Designing a nanobody against a Pseudomonas Imm26 family immunity protein

Our target was an Imm26 family immunity protein from Pseudomonas. The site on it was a patch of largely hydrophobic strand residues, bordered by loops that offered charged side chains and exposed backbone. All the structures and binding outcomes described here were predicted by computation, not measured.

Here is the target sequence: MKAENTIKAGDYFTVPLSDGRFALCQGIWNGVNSDKKKFKNIFAFCVLSVSNDKLPSDNGSYLEFEYNKKKFKVIFSALEKISSGEWQVVGSGLLEKREFKDFYFNMAGTLYCNGDPVGVLPLDEYQRYITLAVSGYALIDKFLMQY

And here is the starting nanobody: QVQLVESGGGLVQPGGSLRLSCAASGSDVSTAVMGWYRQAPGKQRELVAHIFVNGNTDYADSVKGRFTISRDNAKNTVYLQMNSLKPEDTAVYYCNEKTLVVDYDGDFRVTWKDSWGQGTQVTVSS

Computed backbone of the complex, before any changes:
Amino acid sequence: MKAENTIKAGDYFTVPLSDGRFALCQGIWNGVNSDKKKFKNIFAFCVLSVSNDKLPSDNGSYLEFEYNKKKFKVIFSALEKISSGEWQVVGSGLLEKREFKDFYFNMAGTLYCNGDPVGVLPLDEYQRYITLAVSGYALIDKFLMQY
Amino acid sequence: QVQLVESGGGLVQPGGSLRLSCAASGSDVSTAVMGWYRQAPGKQRELVAHIFVNGNTDYADSVKGRFTISRDNAKNTVYLQMNSLKPEDTAVYYCNEKTLVVDYDGDFRVTWKDSWGQGTQVTVSS
């Protein structure tokens, strides 16, 4: 039997850290159904908590990270560890009242909402929106270790 | 109201096999983290196996390679196949369901709600 593991917006999942702790995360968007080839193997998520518990509880709000003097809450990642099950989906939830229920991101001057193109941005507006930038797994571990 | 009913326990010789069943009602096993725990006399309850929403499994070191957790979503039932049983496996085995509870009207705190069955005795003895 072969079942591919999937994730959808709102799903909760866990990420094992290199120091033996676990992060509780929530999916924001995935590109599986996108018309763009570059989106099909990636997704976006936020982090709720990091703890020694294999099934961590949340402390109320999405964690903020810092990298290269920029603060952010959304991490873009390849889907492979979701598909393999190393990152384990542990439940489903809603994004309706969460900060990214309508998830806007900029890629190369095109504004997307939940992965659908909704406009073209003037150059001076690029910084108003999250830029799609996929992080590798080692870098993601480094982000999570900030907590 | 969640109810978990275990069955399939009994007396078995060392090296034997048993299959435990956990029939759930009032919940959907496919949307929860399901597990088996056990408690031997005088000891604390310990994890035996989990099956996660995505179908992945996790086992205590002491049972890896001998026990298999599985789930039949159509029957809303979770199983524990126990092979190569040893006297140290003697315990009451409990089915467990863990579900996320989110406070959508408050601070969005995520906690885990546990539901437990009443247990089924497994005795491995000559």

Residues are numbered sequentially along each chain, not by an antibody scheme. The binder initially relied mostly on CDR3, where L100, V102 and V110 gathered around target Y12, W112 lay against target L55 and V90, and Y104 and F108 reached the target loop spanning L94 to R98. In CDR2, F52 covered target Q88 and V90, while binder D58 paired with target K54.

We begin with L100→M + F108→W + W112→I, all in CDR3, which ranked lower than the start. The original residues had touched target Y12, the K97 and R98 pair, and the L55 and V90 patch, respectively. The mutant could not be placed reliably, so we cannot tell which contacts suffered.

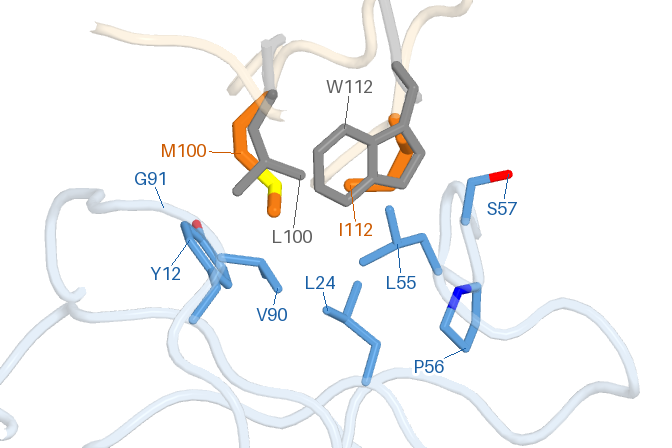
W112→I and L100→M are shown near target Y12, L55 and V90, with old side chains gray, new ones orange and target residues blue. These views use one predicted model apiece and draw its polar contacts as dashes; the description keeps to bonds found in a majority of the models.

W112→F on its own made predicted binding stronger. Tryptophan had hydrogen bonded to the backbone of target L55 and P56. Phenylalanine gave that up, but kept L55 and V90 and packed against P56, while neighboring binder T111 gained contact with target S57. The smaller ring may simply have fitted better. This became the best design so far.

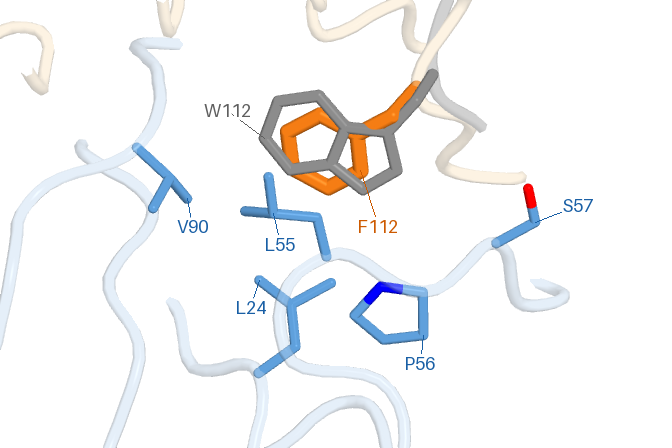
W112→F is shown beside target L55, P56, S57 and V90.

Built on that design, V110→Y + F112→Y was a far poorer predicted binder. V110 had rested on target Y12 and L24, with its backbone bonded to that of target D58. No dependable pose emerged. A bulky ring at 110 might crowd the surface, and a hydroxyl at 112 might be costly to bury.

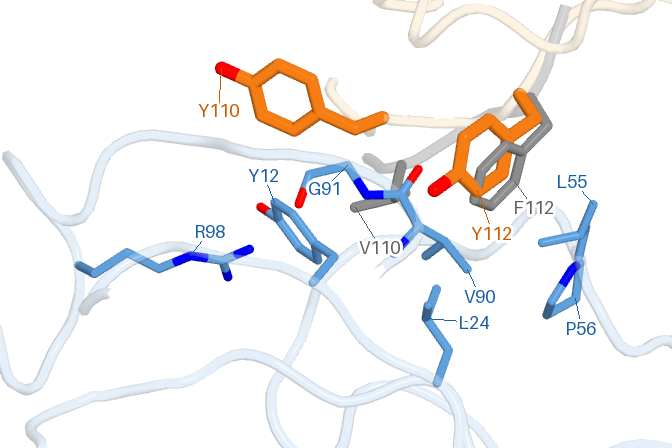
V110→Y + F112→Y is laid onto the earlier pose, near target Y12, L24, L55 and V90.

With V33→M + G55→R, predicted binding was weaker. In CDR1, methionine touched target L55 and V90 just as valine had. In CDR2, arginine formed a salt bridge with target E4, where glycine had no steady partner, but binder F112 lost target P56. Notice that a new salt bridge did not guarantee a better design.

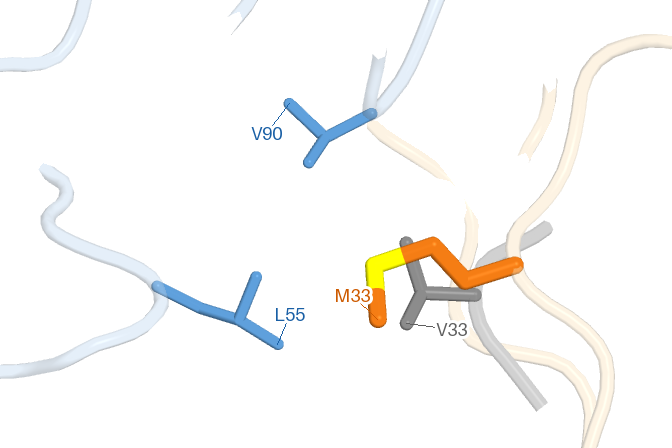
V33→M is shown against target L55 and V90.

N56→E + D58→A + V110→T ranked far lower, and its placement was uncertain. Binder N56 had only grazed the target, but alanine removed the charge that had paired with target K54, and threonine put a polar group where valine had met target Y12 and L24. Any of the three could have contributed.

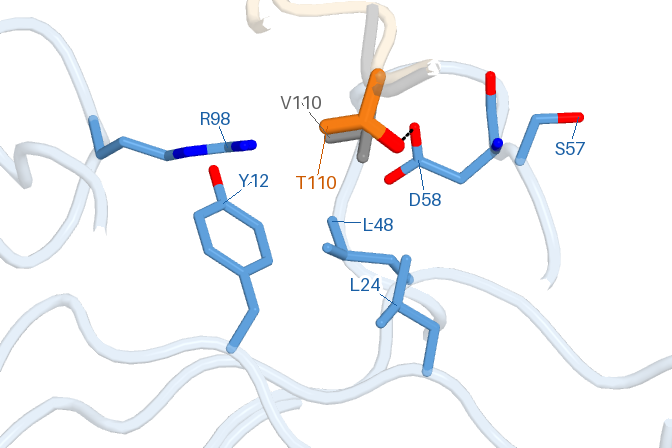
V110→T is shown among target Y12, L24, L48 and D58.

The combination N54→T + T57→L + D107→M was predicted to be deleterious. In CDR2, threonine 54 kept the asparagine's contact with target V89 and added N5, while position 57 still only brushed target Q88. In CDR3, position 107 lost its faint contact with target G60 and S61. These small shifts did not clearly explain the decline.

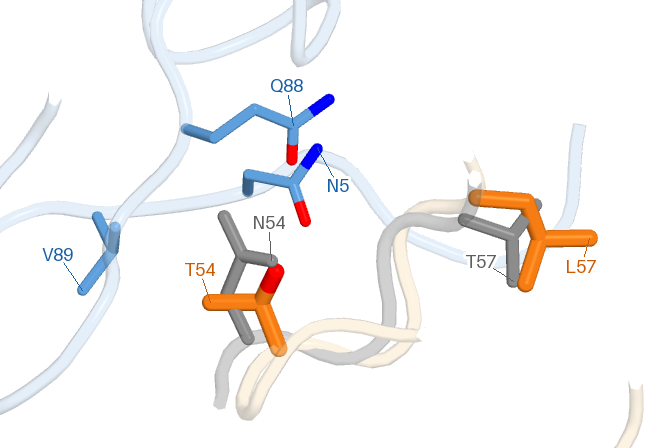
N54→T and T57→L are shown near target N5, Q88 and V89.

Next came F52→Y + F112→W, a poorer predicted binder. Tyrosine kept target Q88 and V90 but lost K54. Tryptophan recovered its hydrogen bonds to the target backbone, yet binder V33, L100 and T111 lost their packing on target L55, G91 and S57, respectively. That was consistent with the earlier preference for phenylalanine at 112.

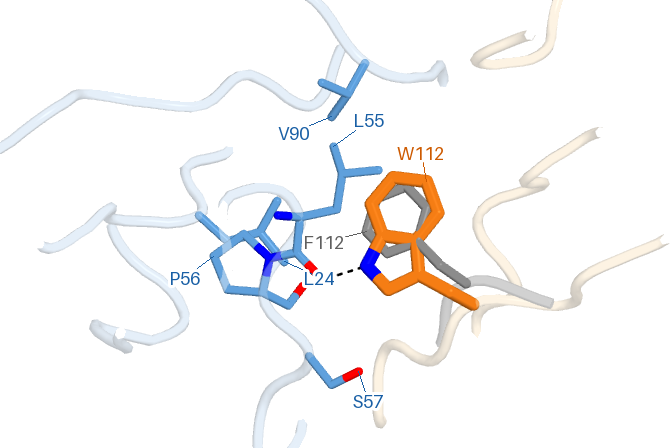
F112→W is shown beside target L55, P56, S57 and V90.

The single CDR3 mutation T111→Y made predicted binding much weaker. Both side chains lay against target S57, and the mutant even gained contacts, from binder N54 to target N5 and from binder V110 to target L48. The contacts did not account for so large a drop.

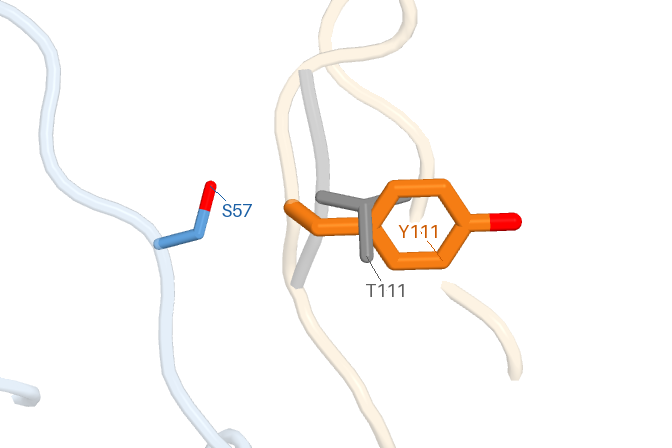
T111→Y is shown next to target S57.

K98→E + Y104→E, also in CDR3, ranked far lower and gave no trustworthy pose. Binder K98 had leaned on target L55, and Y104 had packed against target L94 and hydrogen bonded to its backbone. Both partners were leucines, which would plausibly make poor neighbors for a carboxylate.

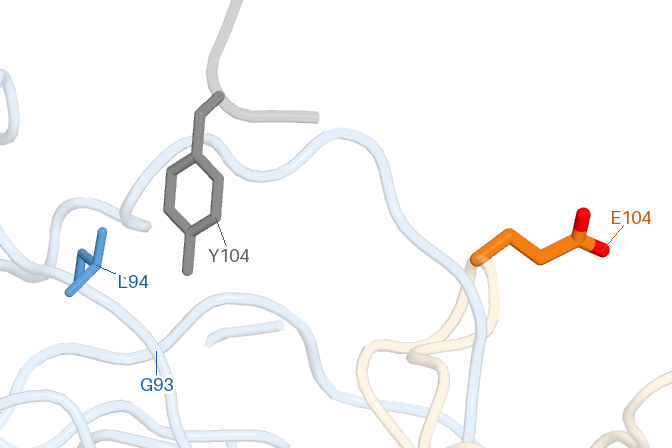
Y104→E is laid onto the earlier pose, beside target G93 and L94.

V102→L + Y104→T + F108→L was predicted to be strongly deleterious. These CDR3 positions had covered target Y12, L94, and the K97 and R98 pair, and their new contacts could not be established. Losing two aromatic rings may have removed too much packing surface, though the larger residue at 102 could also have mattered.

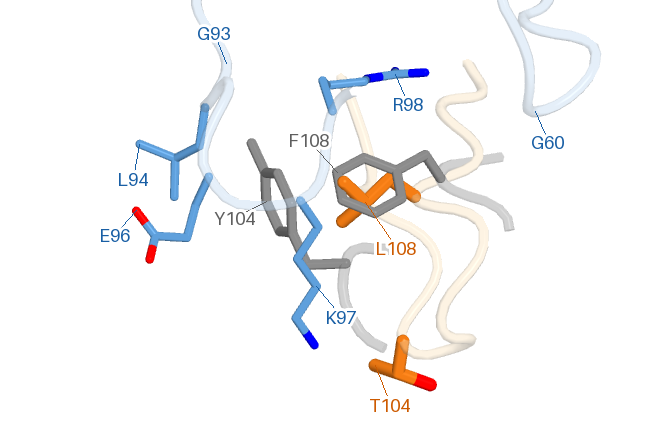
F108→L and Y104→T are shown near target L94, K97 and R98.

What about F52→Y alone? It was predicted to be neutral. Tyrosine sat on target K54, Q88 and V90 as phenylalanine had, which suggested that the tryptophan was the liability in their earlier pairing. The best design so far still carried only W112→F.

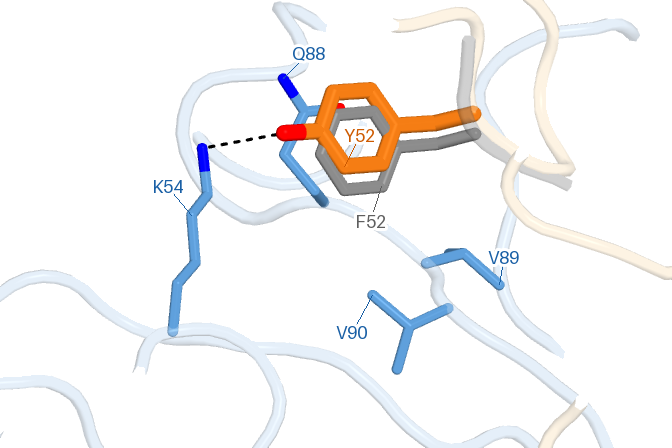
F52→Y is shown against target K54, Q88 and V90.

F52→Y + V53→L + R109→N was a better predicted binder. This time the tyrosine hydrogen bonded to target K54 and Q88. Where V53 had touched only target V90, leucine spread across V89, V90 and G91, and its backbone bonded to that of V89. Position 109, in CDR3, stayed at the fringe. Closer pairing of CDR2 with the target strand is an attractive explanation, although neither V53→L nor R109→N was tested alone. All three mutations were carried forward.

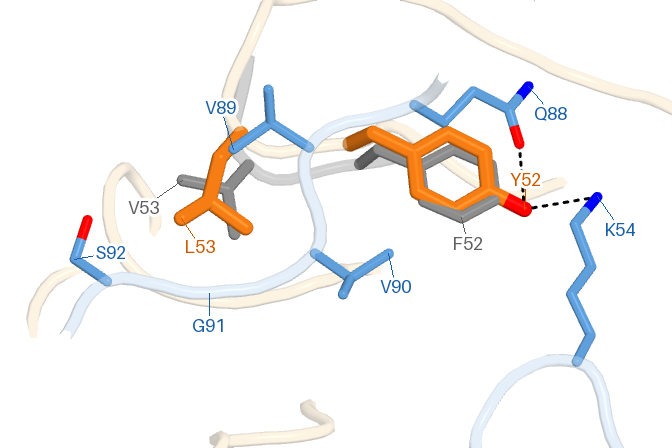
F52→Y and V53→L are shown with target K54, Q88, V89, V90 and G91.

Against that new best, D58→S + F108→Y + F112→H ranked lower. Serine gave up the salt bridge to target K54, while tyrosine 108 preserved packing on target K97 and R98. Histidine bonded to the backbone of target L55 but lost the phenylalanine's packing on L55, P56 and V90. The salt bridge from binder D105 to target K97 also disappeared, so several losses could have added up.

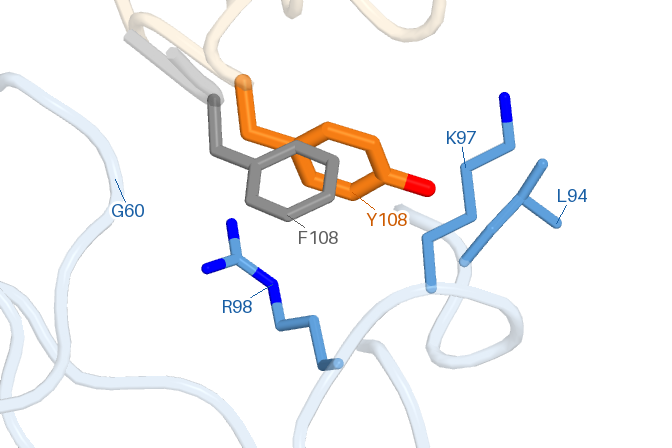
F108→Y is shown near target G60, L94, K97 and R98.

N56→G + D58→N, both in CDR2, was predicted to be beneficial. Locally, contact diminished: position 56 now only skimmed target G85, and the salt bridge to target K54 was gone. But binder N54 gained hydrogen bonds to the backbone of target I82, W87 and V89. Glycine can adopt backbone angles that other residues find difficult, so it may have let the loop settle, though the two mutations were not separated. Both joined the best design so far.

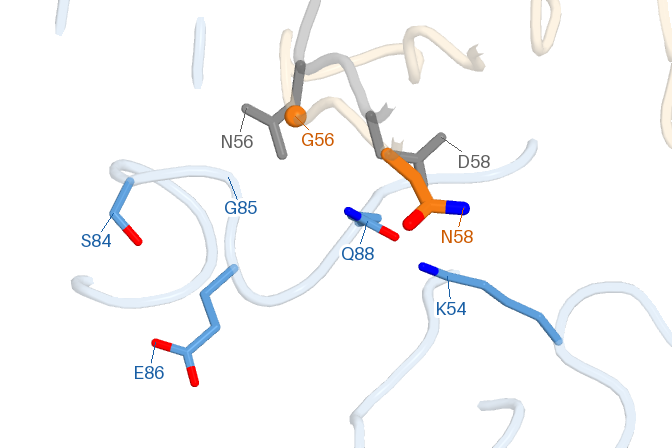
N56→G + D58→N is shown near target K54, G85 and Q88.

Predicted binding was far weaker with N54→Y + Y104→R + F108→V. Tyrosine 54 hydrogen bonded to target K8 and D11 in place of the asparagine's backbone partners, and binder L53 and T57 lost their bonds to the target strand. Arginine 104 let go of target G93 and L94, and valine 108 kept target R98 but lost K97 and G60. Both loops had lost part of their hold.

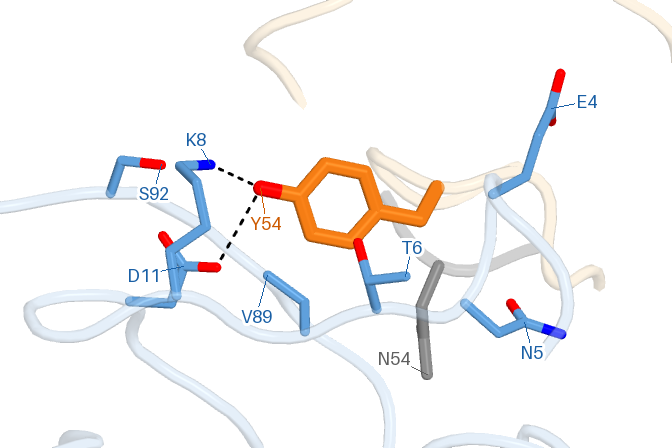
N54→Y is shown among target E4, T6, K8, D11 and V89.

Y52→Q, by itself, ranked far lower. The tyrosine had lain across target Q88 and V90, and with glutamine there was no convincing placement of the binder. Since phenylalanine had served about as well as tyrosine, the likely loss was the flat ring, which a flexible polar chain could not replace.

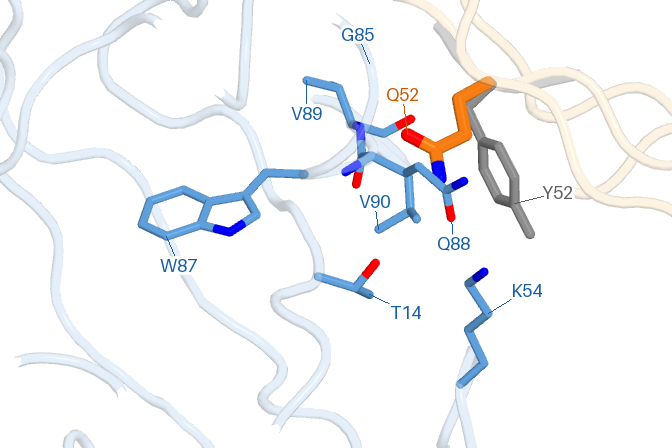
Y52→Q is laid onto the earlier pose, near target K54, Q88 and V90.

H50→Y + Y52→W, in CDR2, was a much poorer predicted binder. Position 50 lost its glancing contact with target L55. Tryptophan kept target Q88 and V90, hydrogen bonded to Q88 and reached K54 and L55, but binder T57, L100 and Y104 lost contacts with target Q88, V90 and G93, respectively. The added bulk at either position may have shifted the binder.

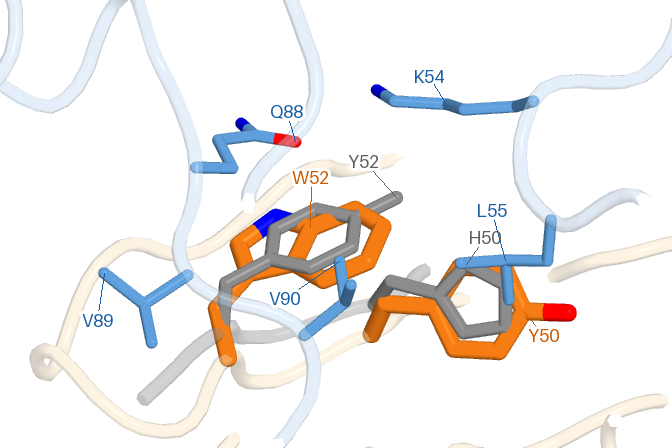
Y52→W and H50→Y are shown near target K54, L55, Q88 and V90.

So the best design overall carried F52→Y + V53→L + N56→G + D58→N + R109→N + W112→F. It ranked far higher than the start, and its interface was predicted with confidence.

Here is its sequence: QVQLVESGGGLVQPGGSLRLSCAASGSDVSTAVMGWYRQAPGKQRELVAHIYLNGGTNYADSVKGRFTISRDNAKNTVYLQMNSLKPEDTAVYYCNEKTLVVDYDGDFNVTFKDSWGQGTQVTVSS

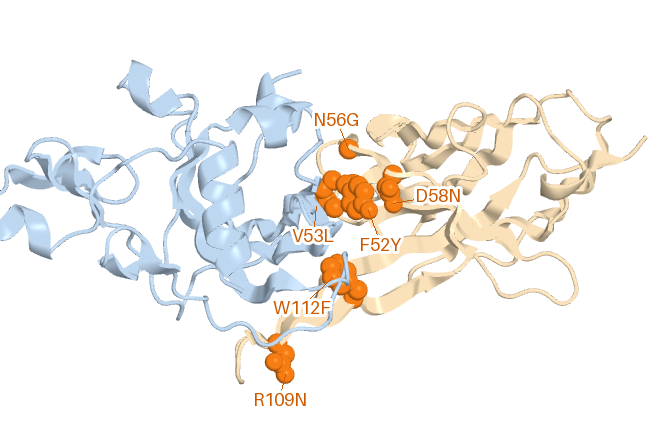
The whole final complex is shown with the target pale blue, the binder pale orange and the side chains that differ from the start as orange spheres.

What, then, did this target want from a binder? In CDR2, the predictions favored a close fit along the target strand from Q88 to G91: tyrosine or phenylalanine at binder position 52, leucine at 53, and an asparagine at 54 that could bond to the target backbone. Glycine 56 and asparagine 58 were favored as a pair, even at the cost of a salt bridge.

In CDR3, they favored phenylalanine at 112 against target L55, P56 and V90. The best designs also kept aliphatic residues at 100, 102 and 110 around target Y12, aromatic rings at 104 and 108 against target L94, K97 and R98, lysine at 98 and threonine at 111. Most of those positions were changed only in groups, so their individual needs are less certain.

The clearest things to avoid in the binder were glutamine at 52, tyrosine at 111 and tryptophan at 112. More tentatively, the predictions disfavored polar or charged replacements at the hydrophobic contacts, and extra bulk that gained a local contact while loosening the fit elsewhere.